Designing a nanobody against Gp0.42

The nanobody studied here covers one face of a helix in its target, Gp0.42, where acidic and hydrophobic side chains sit close together, and reaches a neighbouring strand. Every structure below is a computed model, and every outcome is a prediction drawn from such models rather than a measurement.

Target sequence: MISAKEARQKLRELHPSEIKCEDVMAELEHLIDLSIEDNKRRVSMKVFTDQVSHTELEVVKEKLEELGYRVKYLPKGPLSNVSMITEIEINVYF

Starting binder: DVQLQASGGGSVQAGGSLRLSCVASQNIDNFSYMGWYRQVPGSQRERVALILRYNIEYAGSVEGRFTISRDNAKNSIYLQMNNLKPEDSAVYYCRAYSSPNYWGQGTQVTVSS

This is the structural model for those sequences.
Amino acid sequence: MISAKEARQKLRELHPSEIKCEDVMAELEHLIDLSIEDNKRRVSMKVFTDQVSHTELEVVKEKLEELGYRVKYLPKGPLSNVSMITEIEINVYF
Amino acid sequence: DVQLQASGGGSVQAGGSLRLSCVASQNIDNFSYMGWYRQVPGSQRERVALILRYNIEYAGSVEGRFTISRDNAKNSIYLQMNNLKPEDSAVYYCRAYSSPNYWGQGTQVTVSS
Repeated sequence: MISAKEARQKLRELHPSEIKCEDVMAELEHLIDLSIEDNKRRVSMKVFTDQVSHTELEVVKEKLEELGYRVKYLPKGPLSNVSMITEIEINVYF
Repeated sequence: DVQLQASGGGSVQAGGSLRLSCVASQNIDNFSYMGWYRQVPGSQRERVALILRYNIEYAGSVEGRFTISRDNAKNSIYLQMNNLKPEDSAVYYCRAYSSPNYWGQGTQVTVSS
């Protein structure tokens, strides 16, 4: 049986995302640096579900938690239909 | 060496609009992010709007009224400021980051009640 990490890697290879985990991590690093500059302990970043896959976002959350951050994903979309979620707000606490 | 030229400030009545421009002396694709800051005398400079490769952020006090945008062909970013309030009066500065920070000269925005 393959590990969950290996399964996610296969999903990433078979179903490539326009925006990769590495791209999201690079922008979060800048936002974290700016938050520290502002003497704040929270960062928010918005991503669109048609540009970044859930598999990439699962890897992002795992990597941030390994670094000691607390991470919450908040889905956004029309309140009347949760199946039409178009955005995810990434919230990072430190 | 990078130079940033901010312009478009002026005086308007409350409820009015202004559009700020910041022109860079080089290709703005070279920056990790750019943004607009503002400062009132006696206070620290505050971030108003930020534009990165995949994300845009606003200060809560301006969200819904201000829009940051980028035109790579003109090496410029803009700040469209609608429904201006007297508390928006400040000197506005353009910032660009590519490991060192670059700051433009300020442009004054004055909103009369």

At the start, the binder's CDR2 loop gathers around target E27, while CDR1 rests on target H30 and L34. Binder R47 and R95 form salt bridges with target D38 and E37, respectively. Numbering runs sequentially along each chain, not by an antibody scheme. Each variant carries substitutions made in the parent, the best binder so far.

1. The first variant combines L52V and N55A in CDR2. L52 lies against target E27 and L31, while N55 touches target M45 and hydrogen-bonds to E27 through its backbone. Would the model make this binder worse or better at binding? Far worse, so the starting design stays. No reliable pose emerges. Shortening both side chains may leave the loop poorly supported, but their effects cannot be separated.

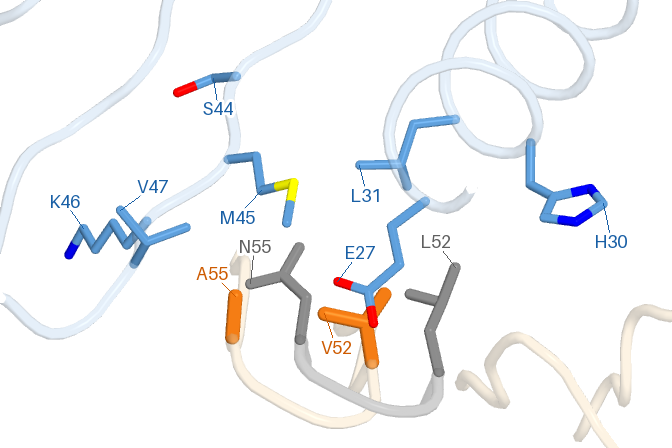
L52V and N55A near target E27, L31 and M45, with old side chains in gray, new ones in orange and target residues in blue. Each close-up shows one of several predicted models, with close polar atoms joined by dashes; the text follows the consensus of the predictions, so the two can differ.

2. N55T changes that same asparagine beside target E27 and M45, and comes with N101D in CDR3, at a position with no lasting target contact. True or false: this variant is predicted to bind less tightly than the parent? False; it is predicted to bind more tightly and becomes the parent. T55 keeps the backbone bond, adds a side-chain hydrogen bond to E27 and touches target L31, while binder Y54 picks up M45. D101 stays off the target, so threonine is the likelier cause, though it is not tested alone.

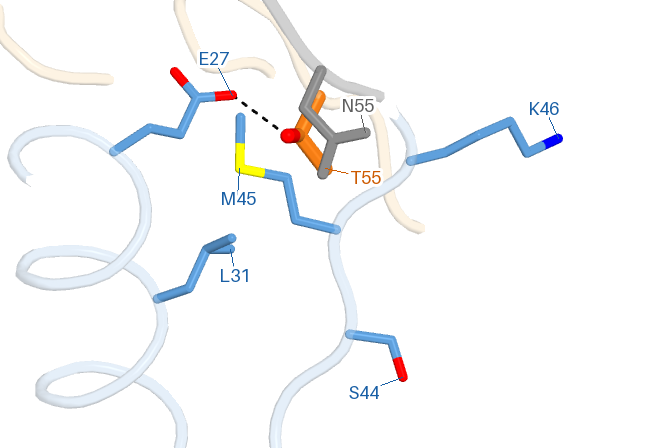
N55T among target E27, L31 and M45.

3. Y54L replaces a CDR2 tyrosine that leans on target I19, D23, E27 and M45 and bonds to E27 through its backbone. Is predicted binding worse or better? Neither; it is about the same, and the parent is kept. Leucine preserves these contacts, although binder S32 loses a hydrogen bond to target H30. The site seems to need neither the ring nor its hydroxyl.

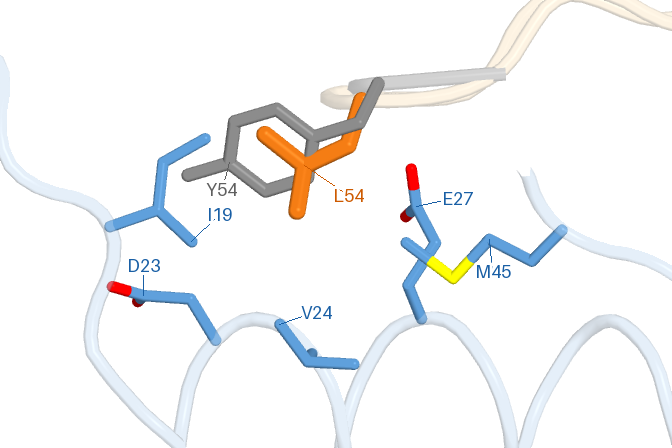
Y54L beside target I19, D23, E27 and M45.

4. Assume T55I is introduced, replacing the threonine that hydrogen-bonds to target E27 and touches L31. Is binding predicted to drop? Yes, steeply, and T55 stays. Isoleucine rests on target E27 and M45, but the position loses its hydrogen bonding to E27, even from the backbone. A larger, branched, nonpolar side chain probably pushes the loop out of its bonding geometry.

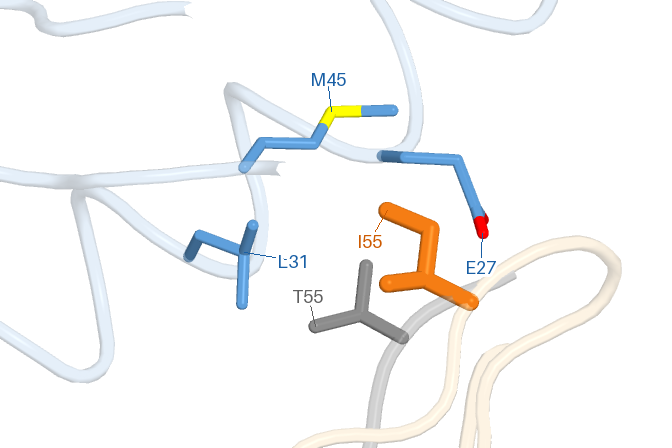
T55I with target E27, L31 and M45.

5. Y54D puts aspartate in place of the tyrosine covering target I19, D23, E27 and M45. How does this variant compare with the parent? It is predicted to bind far worse and is discarded. The model finds no convincing placement for it. Aspartate offers little hydrophobic surface and would bring a negative charge close to D23 and E27, which likely repel it.

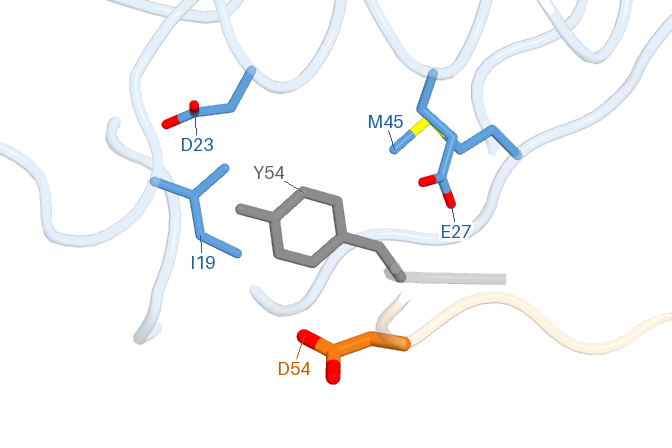
Y54D overlaid on the parent's pose, near target I19, D23, E27 and M45.

6. S32T alters the CDR1 serine that touches and hydrogen-bonds to target H30, and L52R alters the leucine on target E27 and L31. Can you say whether the modelled binder now attaches better? No, it is predicted to attach much less well, and neither substitution is kept. Its pose is uncertain. Arginine might seem a good partner for E27, but a long, charged side chain may fit badly against L31. S32T could also contribute.

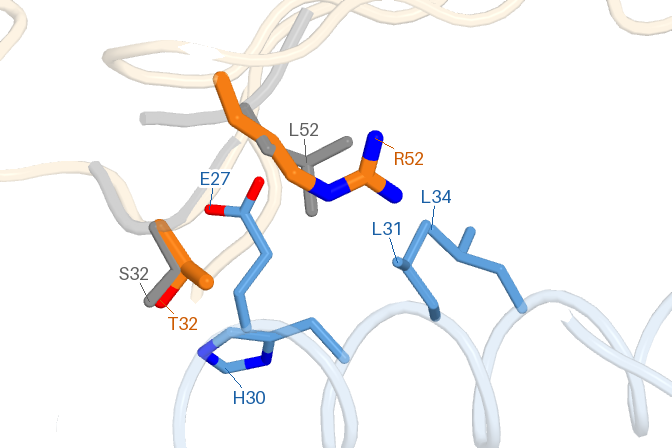
S32T and L52R overlaid on the parent's pose, near target E27, H30, L31 and L34.

7. S32D changes the serine bonded to target H30, while R53K changes a CDR2 arginine whose backbone bonds to target E27. Would these be expected to weaken or strengthen binding? Neither; the prediction is about level, and the parent stands. D32 touches H30 without the hydrogen bond, K53 keeps the backbone bond, and binder L52 trades target L31 for H30. The serine's hydrogen bond appears dispensable.

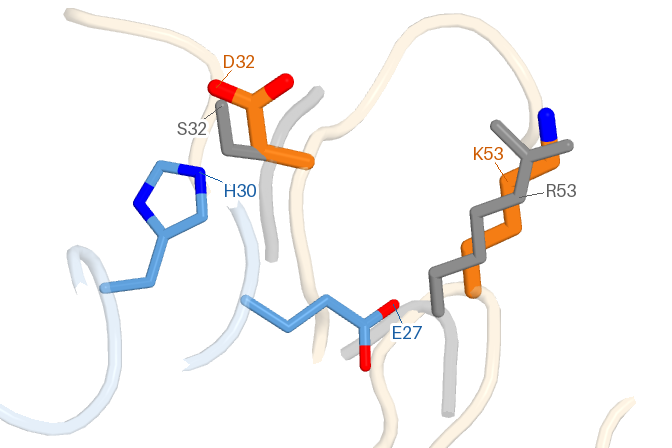
S32D and R53K beside target E27 and H30.

8. T55G removes the side chain that hydrogen-bonds to target E27 and lies against L31. True or false: the variant is expected to bind less tightly? False; predicted binding is tighter, and this is the new parent. G55 retains the backbone bond to E27. Next door, binder I56 gains a backbone-to-backbone hydrogen bond with target K46 and settles against F48, while binder E57 reaches L31. Some contacts fade, including binder L50 on target L34 and Y54 on M45. Glycine's small size and flexibility probably let CDR2 approach the target's strand, outweighing the losses.

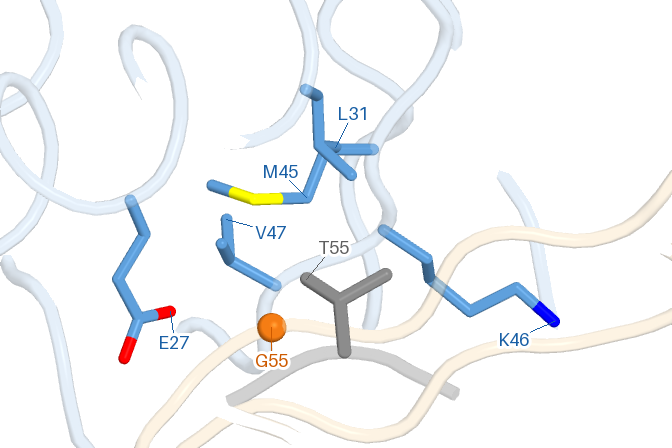
T55G with target E27, L31, M45 and K46.

9. G55T restores threonine where glycine bonds to target E27 through its backbone, and E57I replaces the CDR2 glutamate on target L31. Is modelled binding worse or better? Worse, so the glycine parent remains. T55 recovers its side-chain bond to E27 and I57 still touches L31, but binder I56 loses its hold on target K46 and F48. This supports the idea that the strand contact matters, although the share of E57I is unknown.

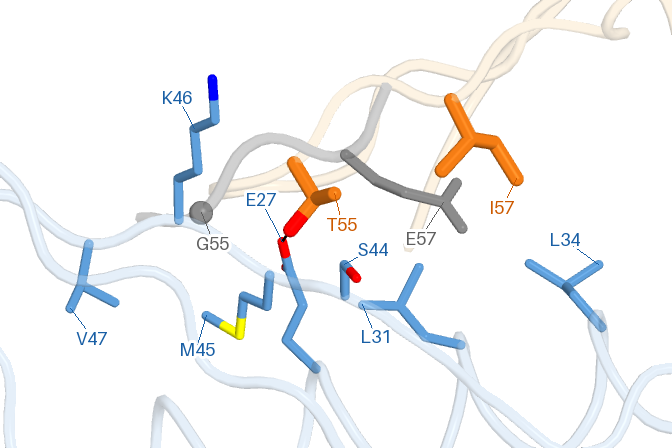
G55T and E57I near target E27, L31 and K46.

10. Assume R53K is introduced alone, at the arginine whose backbone bonds to target E27. Is binding predicted to fall? No, it is predicted to stay about level, and R53 is retained. Lysine makes the same bond, and binder L52 gains contact with target H30. An interaction made by the backbone plausibly tolerates an exchange between two long, positive side chains.

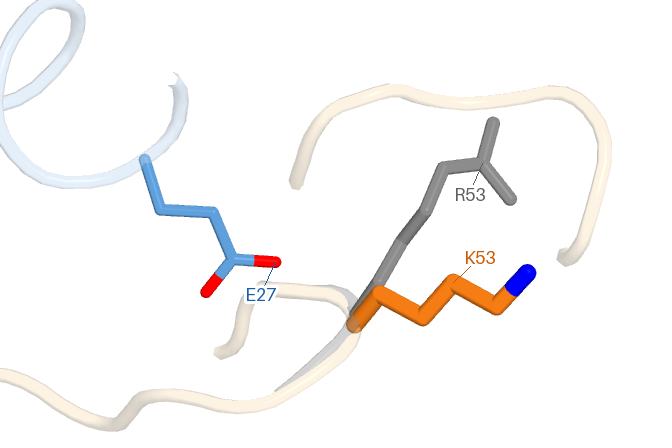
R53K beside target E27.

11. I56V and E57D each shorten a CDR2 side chain by one carbon. I56 bonds to the backbone of target K46 and rests on F48, and E57 touches target L31. How does the variant compare with the parent? It is computed to bind far worse and is set aside. D57 still reaches L31, but V56 only grazes target S44, M45 and K46, without the backbone bond or the F48 contact. Losing the strand is the likely cost, though either substitution could cause it.

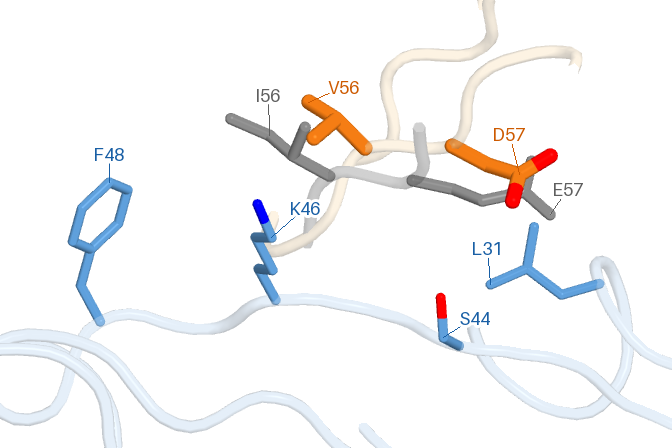
I56V and E57D with target L31, S44, K46 and F48.

12. L52R replaces the leucine on target E27 and L31, and R95V replaces a CDR3 arginine that in this parent just brushes target L34. Can you tell whether the binder is expected to attach better? No, the prediction is far poorer, and the parent is unchanged. The binder adopts a different pose, with R52 hydrogen-bonding to the backbone of target K46 and V95 making no lasting contact. Suspicion falls on L52R, which also appears in variant 6, but it is never isolated.

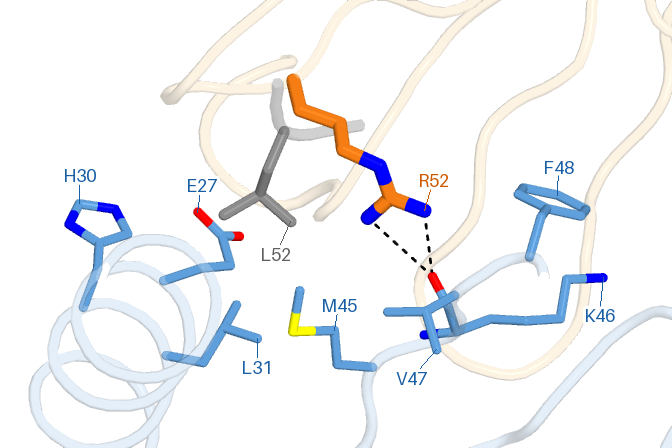
L52R near target E27, L31 and K46.

13. L52V and Y54I change the leucine on target E27 and L31 and the tyrosine along target I19, D23 and E27. Would predicted binding be worse or better? Much worse, and both are dropped. No dependable pose is found. Valine and isoleucine branch right next to the backbone, which may strain the loop around E27, so hydrophobicity alone may not be enough.

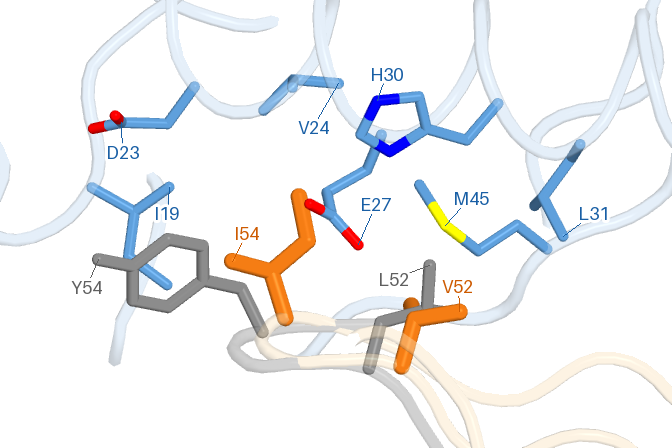
L52V and Y54I near target I19, D23, E27 and L31.

14. L52F enlarges the leucine on target E27 and L31, and G55M adds a side chain to the glycine bonded to E27. True or false: this variant is predicted to bind less tightly? True, by a wide margin, and the parent stays. F52 lies on target E27 and H30. M55 keeps the backbone bond and spreads over target V24, E27, L28, M45 and V47, yet these contacts bring no net benefit and do not explain the result. Binder R47 also comes near target K40, a like charge that may contribute.

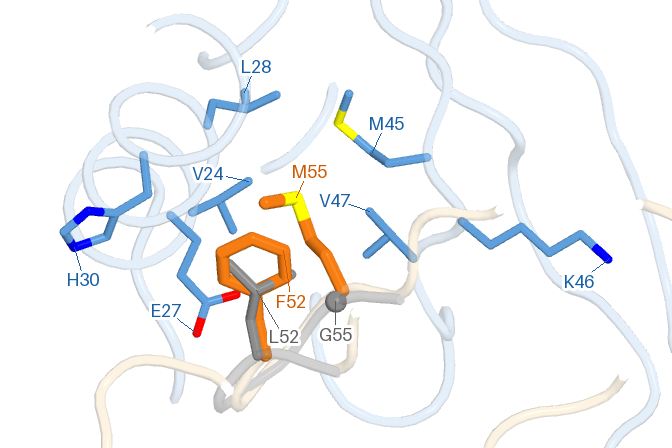
L52F and G55M among target V24, E27, L28, H30, M45 and V47.

15. S32N changes the serine on target H30, and Y54R changes the tyrosine along target I19, D23 and E27. Is computed binding worse or better? Far worse, so neither carries forward. The model cannot place the binder reliably. Despite the nearby acids, arginine may be a poor replacement for the tyrosine's packing surface, though S32N could be responsible instead.

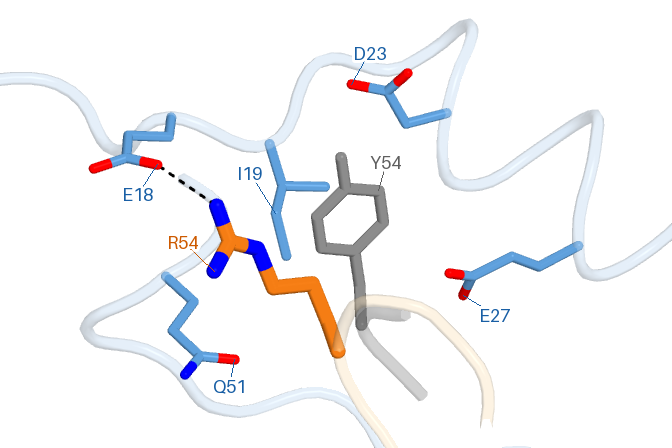
Y54R near target I19, D23 and E27.

16. Assume S32D and Y54L are introduced together, again replacing the serine on target H30 and the tyrosine along target I19, D23 and E27. Is binding predicted to drop? No, it is predicted to rise, and both are kept. D32 stays against H30. L54 holds the backbone bond to E27 and now lies along target K20, D23, V24 and E27, while binder L52 lets go of L31. Leucine may fit the helix better once G55 is present. Both substitutions appeared in roughly neutral variants of the T55 parent, however, and neither can be credited alone here.

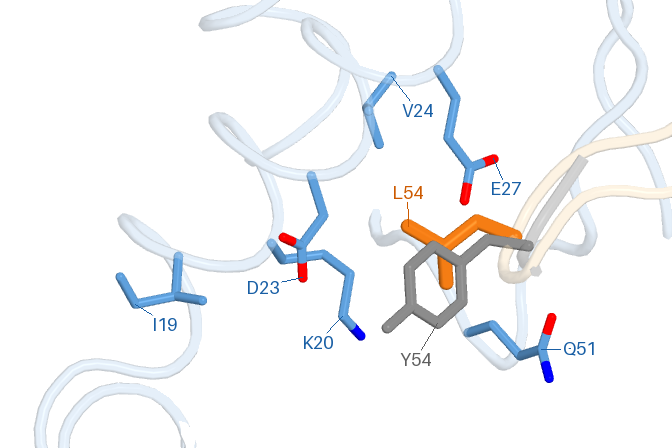
Y54L beside target K20, D23, V24 and E27.

The best design overall is variant 16, which carries S32D, Y54L, N55G and N101D relative to the start. It is predicted to bind far better than the starting design, with a confidently modelled interface.

Final binder: DVQLQASGGGSVQAGGSLRLSCVASQNIDNFDYMGWYRQVPGSQRERVALILRLGIEYAGSVEGRFTISRDNAKNSIYLQMNNLKPEDSAVYYCRAYSSPDYWGQGTQVTVSS

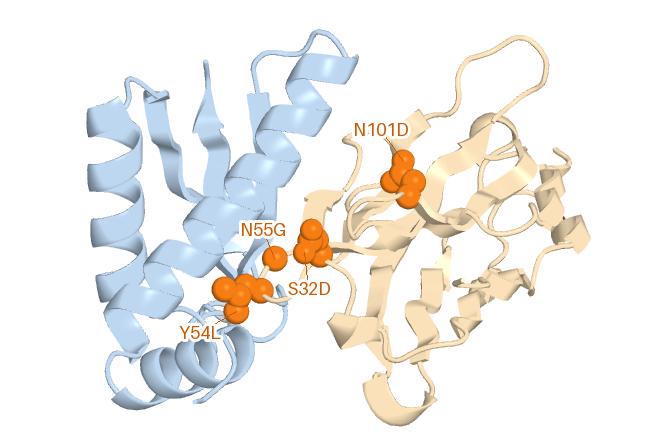
The whole final complex, with the target in pale blue, the binder in pale orange and side chains that differ from the start as orange spheres.

The predictions favor a binder whose CDR2 grips both the helix and the strand of Gp0.42. The backbone of binder positions 53 to 55 hydrogen-bonds to target E27. Position 53 accepts arginine or lysine, 54 suits leucine or tyrosine, and 55 does best as glycine, which appears to let binder I56 pair with target K46 and rest on F48. Leucine is favored at 52, since every variant replacing it fares much worse, though always with a second substitution. Around this core, binder E57 touches target L31, serine or aspartate at 32 meets H30, Y33 covers H30 and L34, and R47 forms a salt bridge with D38.

The models argue against aspartate at 54 and isoleucine at 55. With less certainty, they also disfavor arginine at 52 or 54, other bulky residues at 55, and shortening 56 and 57 together. On this surface, preserving the loop's backbone hydrogen bonds appears to be worth more than adding side-chain contacts.